# Minibinder design against a DUF309 domain-containing protein

The target is a DUF309 domain-containing protein from Sulfurospirillum.

Target sequence: MKAIEHFLEVVSKDEFVEGHEVLEEEWKRLKHTPMFENEAKILKGLINASTALALACKGKKEGAIRVWQTYEKYAPLIQITPSESQALYQKAQKLLAQKYTLYM

Starting binder sequence: SIEEILERIVRRSLDPDKVVELAVRAAFGDESEAEQARLIREGRRKLKQGAEGAAKSLVAKMKERDDPDDINLYLAKVEILAESANEALAAQ

Computed backbone of the complex, before any changes:
Amino acid sequence: MKAIEHFLEVVSKDEFVEGHEVLEEEWKRLKHTPMFENEAKILKGLINASTALALACKGKKEGAIRVWQTYEKYAPLIQITPSESQALYQKAQKLLAQKYTLYM
Amino acid sequence: SIEEILERIVRRSLDPDKVVELAVRAAFGDESEAEQARLIREGRRKLKQGAEGAAKSLVAKMKERDDPDDINLYLAKVEILAESANEALAAQ
Repeated sequence: MKAIEHFLEVVSKDEFVEGHEVLEEEWKRLKHTPMFENEAKILKGLINASTALALACKGKKEGAIRVWQTYEKYAPLIQITPSESQALYQKAQKLLAQKYTLYM
Repeated sequence: SIEEILERIVRRSLDPDKVVELAVRAAFGDESEAEQARLIREGRRKLKQGAEGAAKSLVAKMKERDDPDDINLYLAKVEILAESANEALAAQ
């Protein structure tokens, strides 16, 4: 199962700490490979969104807002980055928007 | 500042030595276990001199490798885990 598919599953269940964990290894692997620069930034953004939701659930609003802003910085790359996973990244964007309204 | 964020997490912790470990694991988890142990030991030694010194020392090491967005993410993870540790200790 692709890391992004696992992310969608755990975030849909409000397991936001796990959402951070399931993407972290793939992000760190891609961030050191120039060919995948934009996809690594997309993953960093998604990790930050899930981490923000985890912080919000613990009442840590200042931290949640700070890291959600990092997601907002990189989320626009989803639309313009060709990837086999582009549809899944777009699905994650929609899911995260729903969770934002519930917890932020 | 980034340093002030980590300092605050340390000051709010019921187990500041654990926060040092959490910070090293979050930022340097891709290093060898021996290197992580060395960084934990050094951070805890600085902690005996105060939360500010420990936080500044750890953040300085993070800044040698990582940009501010990455460091903010590491500290967010530390904040979540440190809060969980406080909750567990308070429940005892």

All structures and binding effects described here come from computation, not from measurement.

## I5A

Binding to the target under I5A is predicted to be greatly impaired. In the starting design, I5 on binder helix 1 rests against target R66, whereas alanine makes no lasting contact. The salt bridge from binder E83 to target K60 also disappears, so the cost may extend beyond the shortened side chain. The starting design remains the template, meaning the best design so far, on which each candidate is built and against which it is judged.

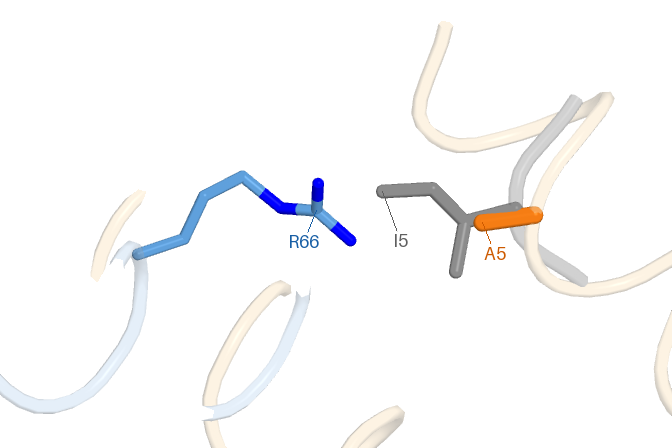
I5A beside target R66, with the old side chain in gray, the new one in orange and the target residue in blue. Dashes in these pictures mark polar contacts in a single prediction; the description keeps to bonds found in a majority of the models.

## R8Y

The model says R8Y leaves the interface with the target about as strong as before. R8, also on binder helix 1, has no stable partner on the target, and a tyrosine there only grazes target K60. The ring apparently covers too little surface to matter, and the change is not kept.

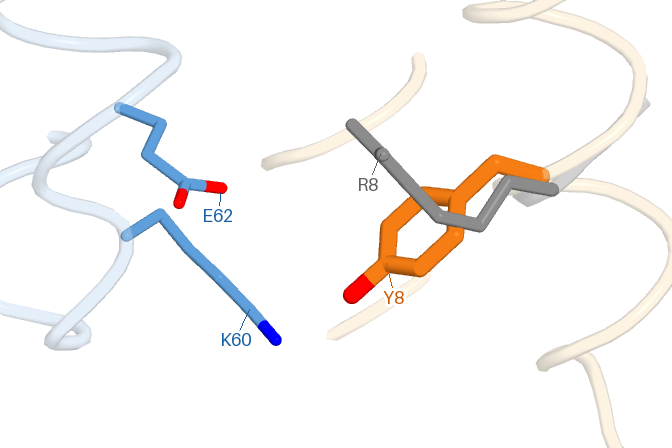
R8Y with target K60 and E62.

## D69S

With D69S, predicted binding weakens. D69, on binder helix 5, lies against target T70, forms a salt bridge with target K73 and hydrogen-bonds to target Y74. Serine exchanges these for a hydrogen bond to target K44, while the binder's own Y74 settles against target W27. These gains seem not to repay the loss of a carboxylate that suits both a lysine and a tyrosine hydroxyl. The template keeps D69.

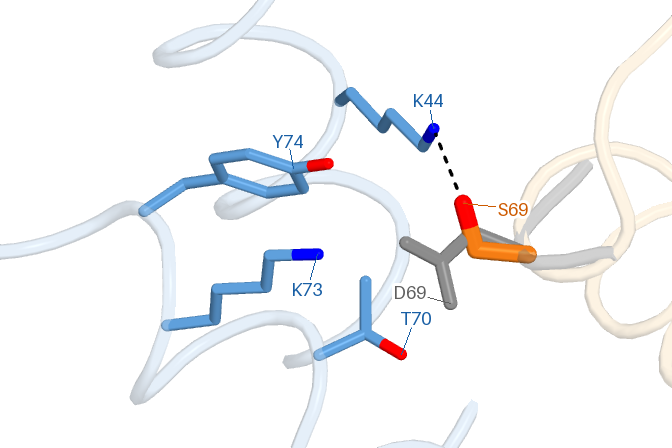
D69S with target K44, T70, K73 and Y74.

## R8K

It would seem that R8K leaves computed affinity for the target where it was. The change preserves the positive charge on binder helix 1, and neither arginine nor lysine holds a contact with the target. With no interaction made or broken at this position, a neutral result is unsurprising. R8 stays.

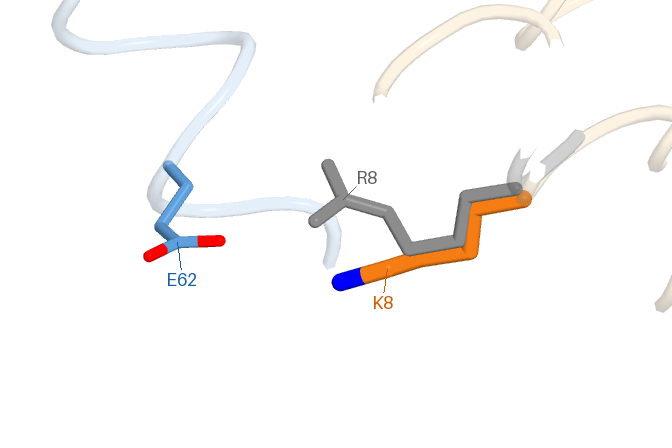
R8K with target E62.

## D67Y

What the D67Y candidate does to modelled binding, relative to the template, is reduce it. D67 sits in a binder loop and forms a salt bridge with target K44. Tyrosine removes the charge, and its ring finds no lasting contact in return. Farther away, binder K77 loses its salt bridge to target E21. The lost charge pairing is a plausible cause, and the change is dropped.

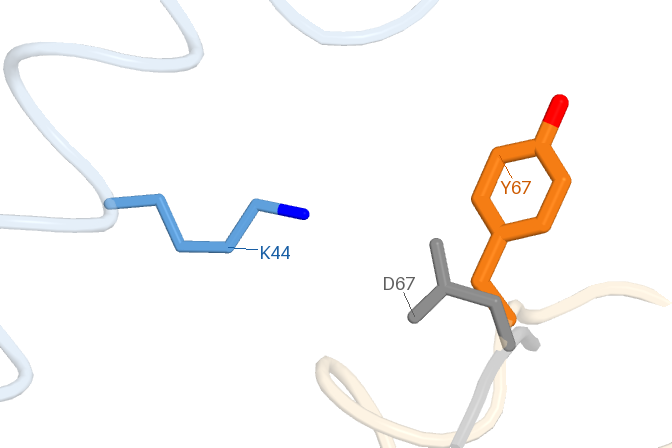
D67Y with target K44.

## E83S

With the template as the baseline, E83S raises predicted affinity for the target. E83, on binder helix 5, lies against target K58 and K60 and forms a salt bridge with the latter. Serine retains only the packing against K58. Binder R12 also ceases to sit close to the like charge of target K60 in this candidate.

Relief of that repulsion could contribute, as could a smaller side chain beside the lysines, but the contacts do not clearly explain why giving up a salt bridge helps. E83S is carried into the template.

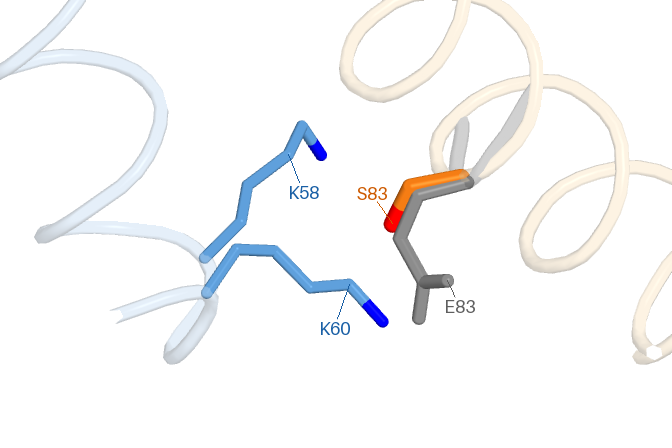
E83S with target K58 and K60.

## A76G

Binding to the target under A76G is predicted to be preserved. A76, on binder helix 5, only brushes target T51, L55 and V67, and glycine does the same.

The surrounding contacts shift. Binder D66 gains a salt bridge to target K31, and binder N72 gains a hydrogen bond to target R66. Binder D69 moves its packing from target T70 to target Y74, while binder L73 draws away from target N48 and T51. Gains and losses may roughly cancel, and the template keeps alanine.

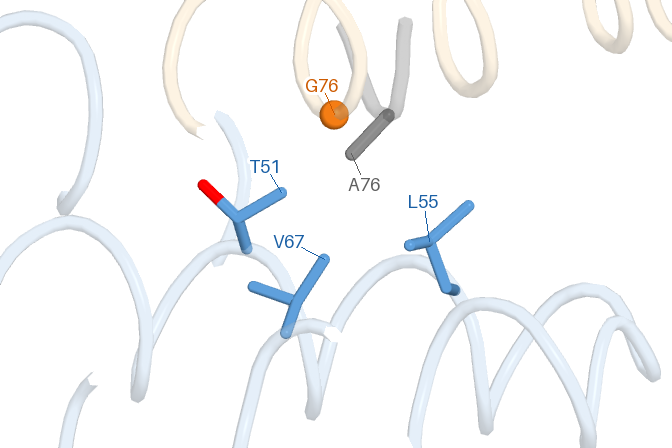
A76G with target T51, L55 and V67.

## A76L

The model says A76L greatly weakens the interface with the target. Leucine does turn the light touch of alanine into real packing against target T51 and V67. However, binder L73 loses its contact with target T51, binder E79 leaves target L55, and binder I5 leaves target R66.

New contacts appear elsewhere: a backbone hydrogen bond between binder A26 and target K28, a salt bridge from binder D66 to target K31, and packing of binder L73 against target W27. A reasonable inference is that leucine is too large for the space and pushes the binder into a less favorable seating. The change is not kept.

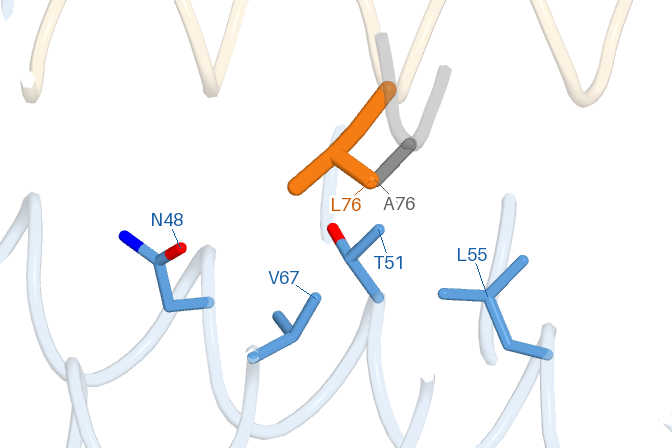
A76L with target N48, T51, L55 and V67.

## L73N

With L73N, computed binding weakens sharply. In the template, L73 on binder helix 5 nestles among target H20, I47, N48 and T51. Asparagine is similar in size but polar, and it replaces that packing with a hydrogen bond to target N48.

Binder D66 and Y74 pick up polar contacts with target K31, and the same tyrosine meets target W27. Meanwhile binder D67 loses its salt bridge to target K44, and binder D69 and E79 lose their packing against target T70 and K60, respectively. The site appears to need nonpolar bulk, for which a hydrogen bond is a poor substitute. L73 stays.

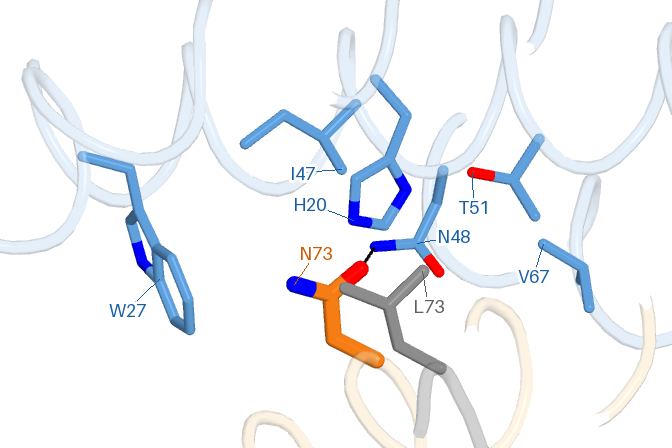
L73N with target H20, W27, I47, N48, T51 and V67.

## K48R

It would seem that K48R leaves predicted affinity unchanged. This position is on binder helix 3, and neither side chain engages the target. Exchanging one positive residue for another away from the interface would be expected to do little. The template keeps lysine.

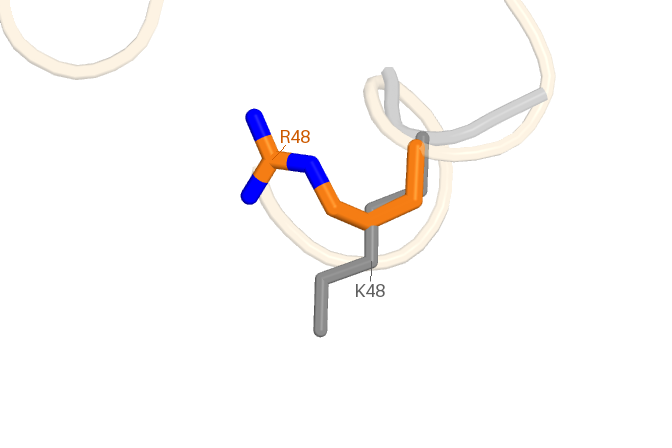
K48R on the binder, with no target residue near enough to be drawn.

## I80V

What the I80V candidate does to predicted binding, relative to the template, is improve it. I80, on binder helix 5, lies against target L55 and K58. Valine is still branched and nonpolar but is a carbon smaller, and it lies against target A54 and L55. A helical turn away, binder A76 now sits firmly against target V67.

The smaller side chain may let the helix settle more snugly onto this nonpolar patch. I80V joins E83S in the template.

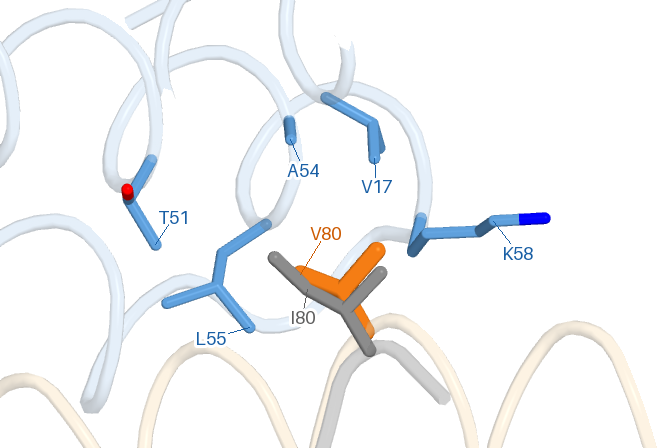
I80V with target V17, T51, A54, L55 and K58.

## D69Y

Against the template as baseline, D69Y lowers computed affinity for the target. The tyrosine on binder helix 5 leans on target T70, but the aspartate's salt bridge to target K73 and hydrogen bond to target Y74 are gone. Binder K77 and V80 gain packing against target E21 and K58, respectively, while binder I5 and A76 lose theirs against target R66 and V67.

A small and a large neutral residue have now both fared worse here, which suggests that the carboxylate matters more than size. D69 is retained.

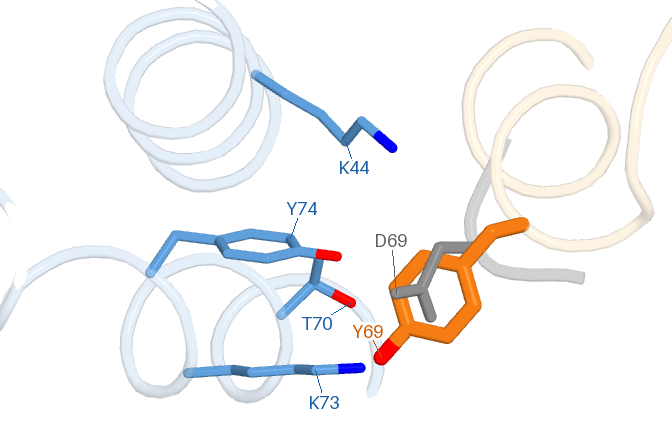
D69Y with target K44, T70, K73 and Y74.

## E87Y

Binding to the target under E87Y is expected to be severely impaired. E87, toward the far end of binder helix 5, forms a salt bridge with target K58, and tyrosine finds no stable partner in its place. Binder V80 gains contact with target K58, but binder L73 loses contact with target T51. The salt bridge may help hold this end of the helix in position. The change is discarded.

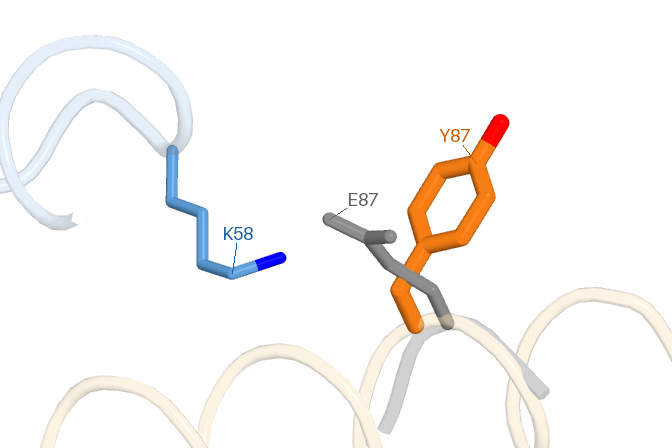
E87Y with target K58.

## R8N

The model says R8N leaves the interface with the target intact. In the current template, R8 on binder helix 1 just skims target E62, and asparagine makes no lasting contact. Tyrosine, lysine and asparagine all behave much like arginine, so this position seems to contribute little. The template is unchanged.

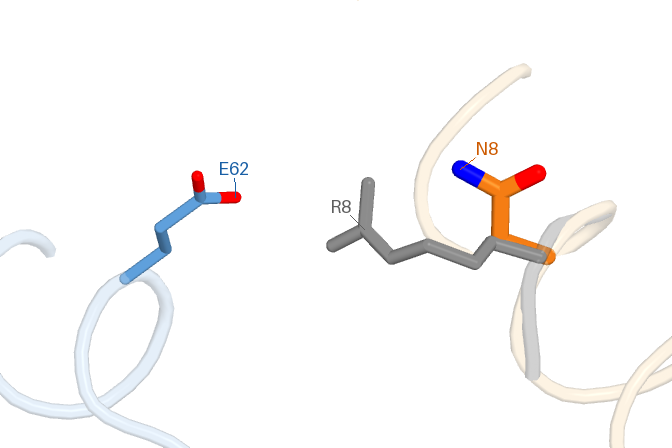
R8N with target E62.

## L73F

With L73F, modelled binding weakens greatly. Binder L73 now fits among target H20, W27, I47, N48 and T51. Phenylalanine still meets I47, N48 and T51 but loses H20 and W27.

Because phenylalanine is also hydrophobic, nonpolar character alone is evidently not enough. Taken with L73N, the result suggests that the site favors leucine's branched shape as well as its chemistry, and that a flat, rigid ring cannot follow the same surface. The template keeps L73.

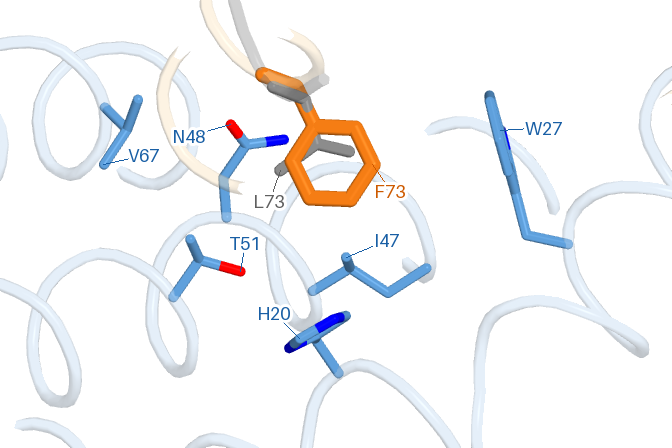
L73F with target H20, W27, I47, N48, T51 and V67.

## E87K

It would seem that E87K leaves predicted affinity for the target lower. Reversing the charge on binder helix 5 removes the salt bridge with target K58, and the new lysine holds no contact. Binder E79 gains a salt bridge to target R66 and binder V80 gains packing against target K58, apparently without making up the difference. Both replacements of E87 lose the same charge pair and both fare worse, which points to a need for an acid here. E87 stays.

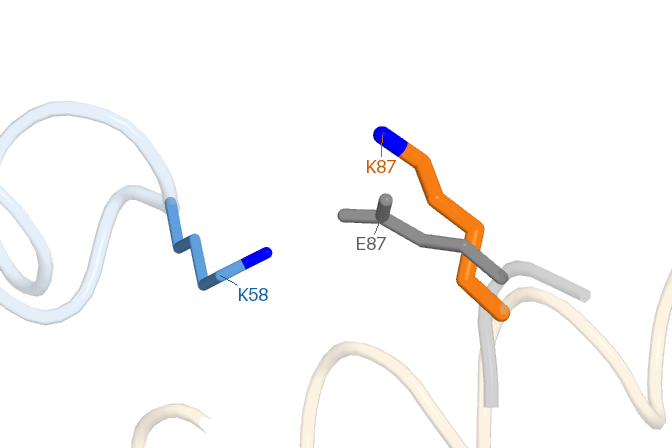
E87K with target K58.

## K77Y

What the K77Y candidate does to computed binding, relative to the template, is improve it. K77, on binder helix 5, lies against target H20 and forms salt bridges with target E21 and E24. Tyrosine gives up the salt bridges, packs against both H20 and E21, and hydrogen-bonds to E21.

Salt bridges made by a flexible lysine can be worth little when water competes for the charges. The ring probably covers this surface better, while the hydroxyl still offers the glutamate a polar partner. K77Y is carried forward with I80V and E83S.

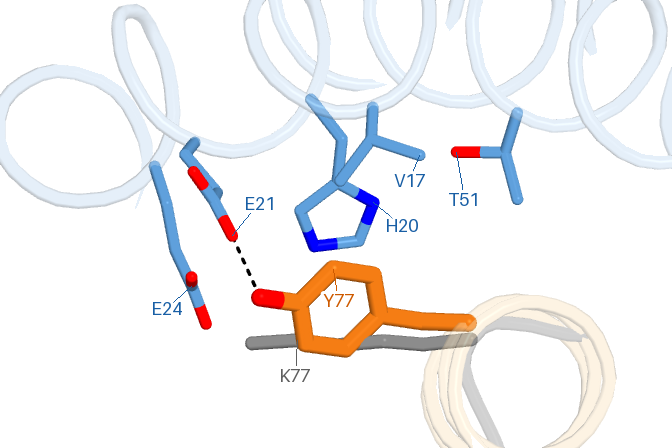
K77Y with target V17, H20, E21, E24 and T51.

## I5N

With the template as the baseline, I5N keeps predicted affinity about level. By this stage I5 on binder helix 1 only grazes target R66, and asparagine has no stable contact. Binder E79 gains a salt bridge to target K60, while binder A76 loses its packing against target V67.

The contrast with I5A may arise because this template leans less on I5 than the starting design does. Both the replacement and the template differ, however, so the cause is uncertain. The change is not kept.

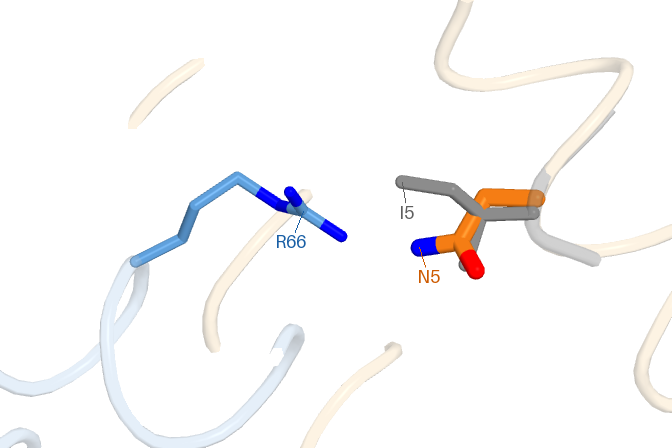
I5N with target R66.

## D67E

Binding to the target under D67E is predicted to be greatly impaired. In this template, the binder's loop residue D67 only brushes target K44, and glutamate holds no contact. The larger effects are on helix 5, where binder D70 loses its salt bridge to target K31, binder L73 leaves target W27, and binder Y77 loses its packing against target E21. Binder D69 does gain contact with target T70.

Glutamate preserves the charge, so charge alone cannot explain why both it and tyrosine fare worse. An aspartate just ahead of a helix often stabilizes the first turn, and D67 may position helix 5 in that way, though this is an inference. D67 is retained.

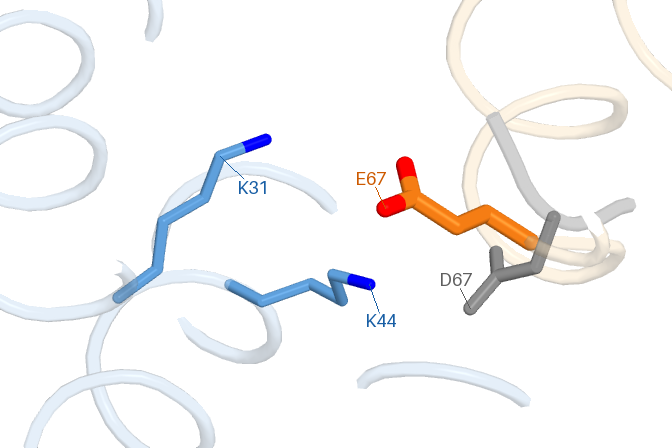
D67E with target K31 and K44.

## K77Y, I80V and E83S together

The best design overall carries K77Y, I80V and E83S, all on binder helix 5. It is predicted to bind far better than the starting design, and its interface is modelled with confidence.

Final binder sequence: SIEEILERIVRRSLDPDKVVELAVRAAFGDESEAEQARLIREGRRKLKQGAEGAAKSLVAKMKERDDPDDINLYLAYVEVLASSANEALAAQ

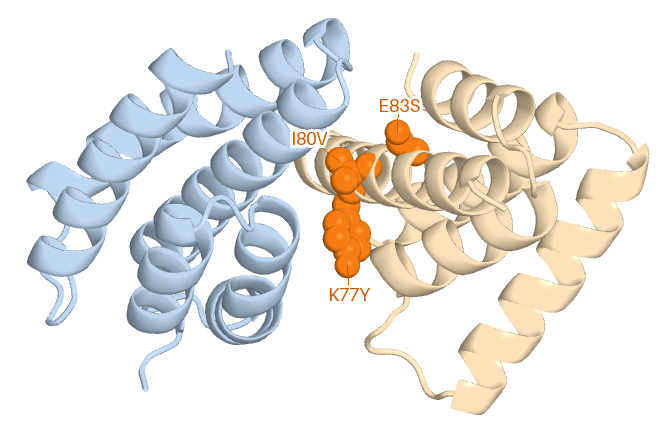
The whole final complex, with the target in pale blue, the binder in pale orange and the side chains that differ from the start as orange spheres.

## What this target wants from a binder

The predictions favor an interface carried by binder helix 5, with closely fitted nonpolar residues in the middle. Binder position 73 does best as leucine among target H20, W27, I47, N48 and T51. Position 76 is best kept small, as alanine or glycine, opposite target V67, and position 80 prefers valine to isoleucine against target A54 and L55. Beside this core, tyrosine is favored over lysine at binder position 77, facing target H20 and E21, and serine over glutamate at position 83, facing target K58.

Toward both ends of the helix, the predictions favor acids paired with target lysines: binder D69 with target K73, and binder E87 with target K58. Aspartate is also preferred at binder loop position 67, despite making little direct contact. Binder D70, Y74, E79 and S84 touch the target in the final model, and binder R12 again lies near the like charge of target K60, but no candidate tests these positions.

The changes to avoid, according to the predictions, are a polar amide or an aromatic ring at binder position 73, added bulk at 76, loss of the acid at 69 or 87, and a larger residue at 67. Position 5 calls for care where it rests against target R66, while the changes tried at 8 and 48 make little difference. Salt bridges are best judged individually, since predicted binding improves when those at binder positions 77 and 83 are exchanged away and falls when those at 69 and 87 are lost.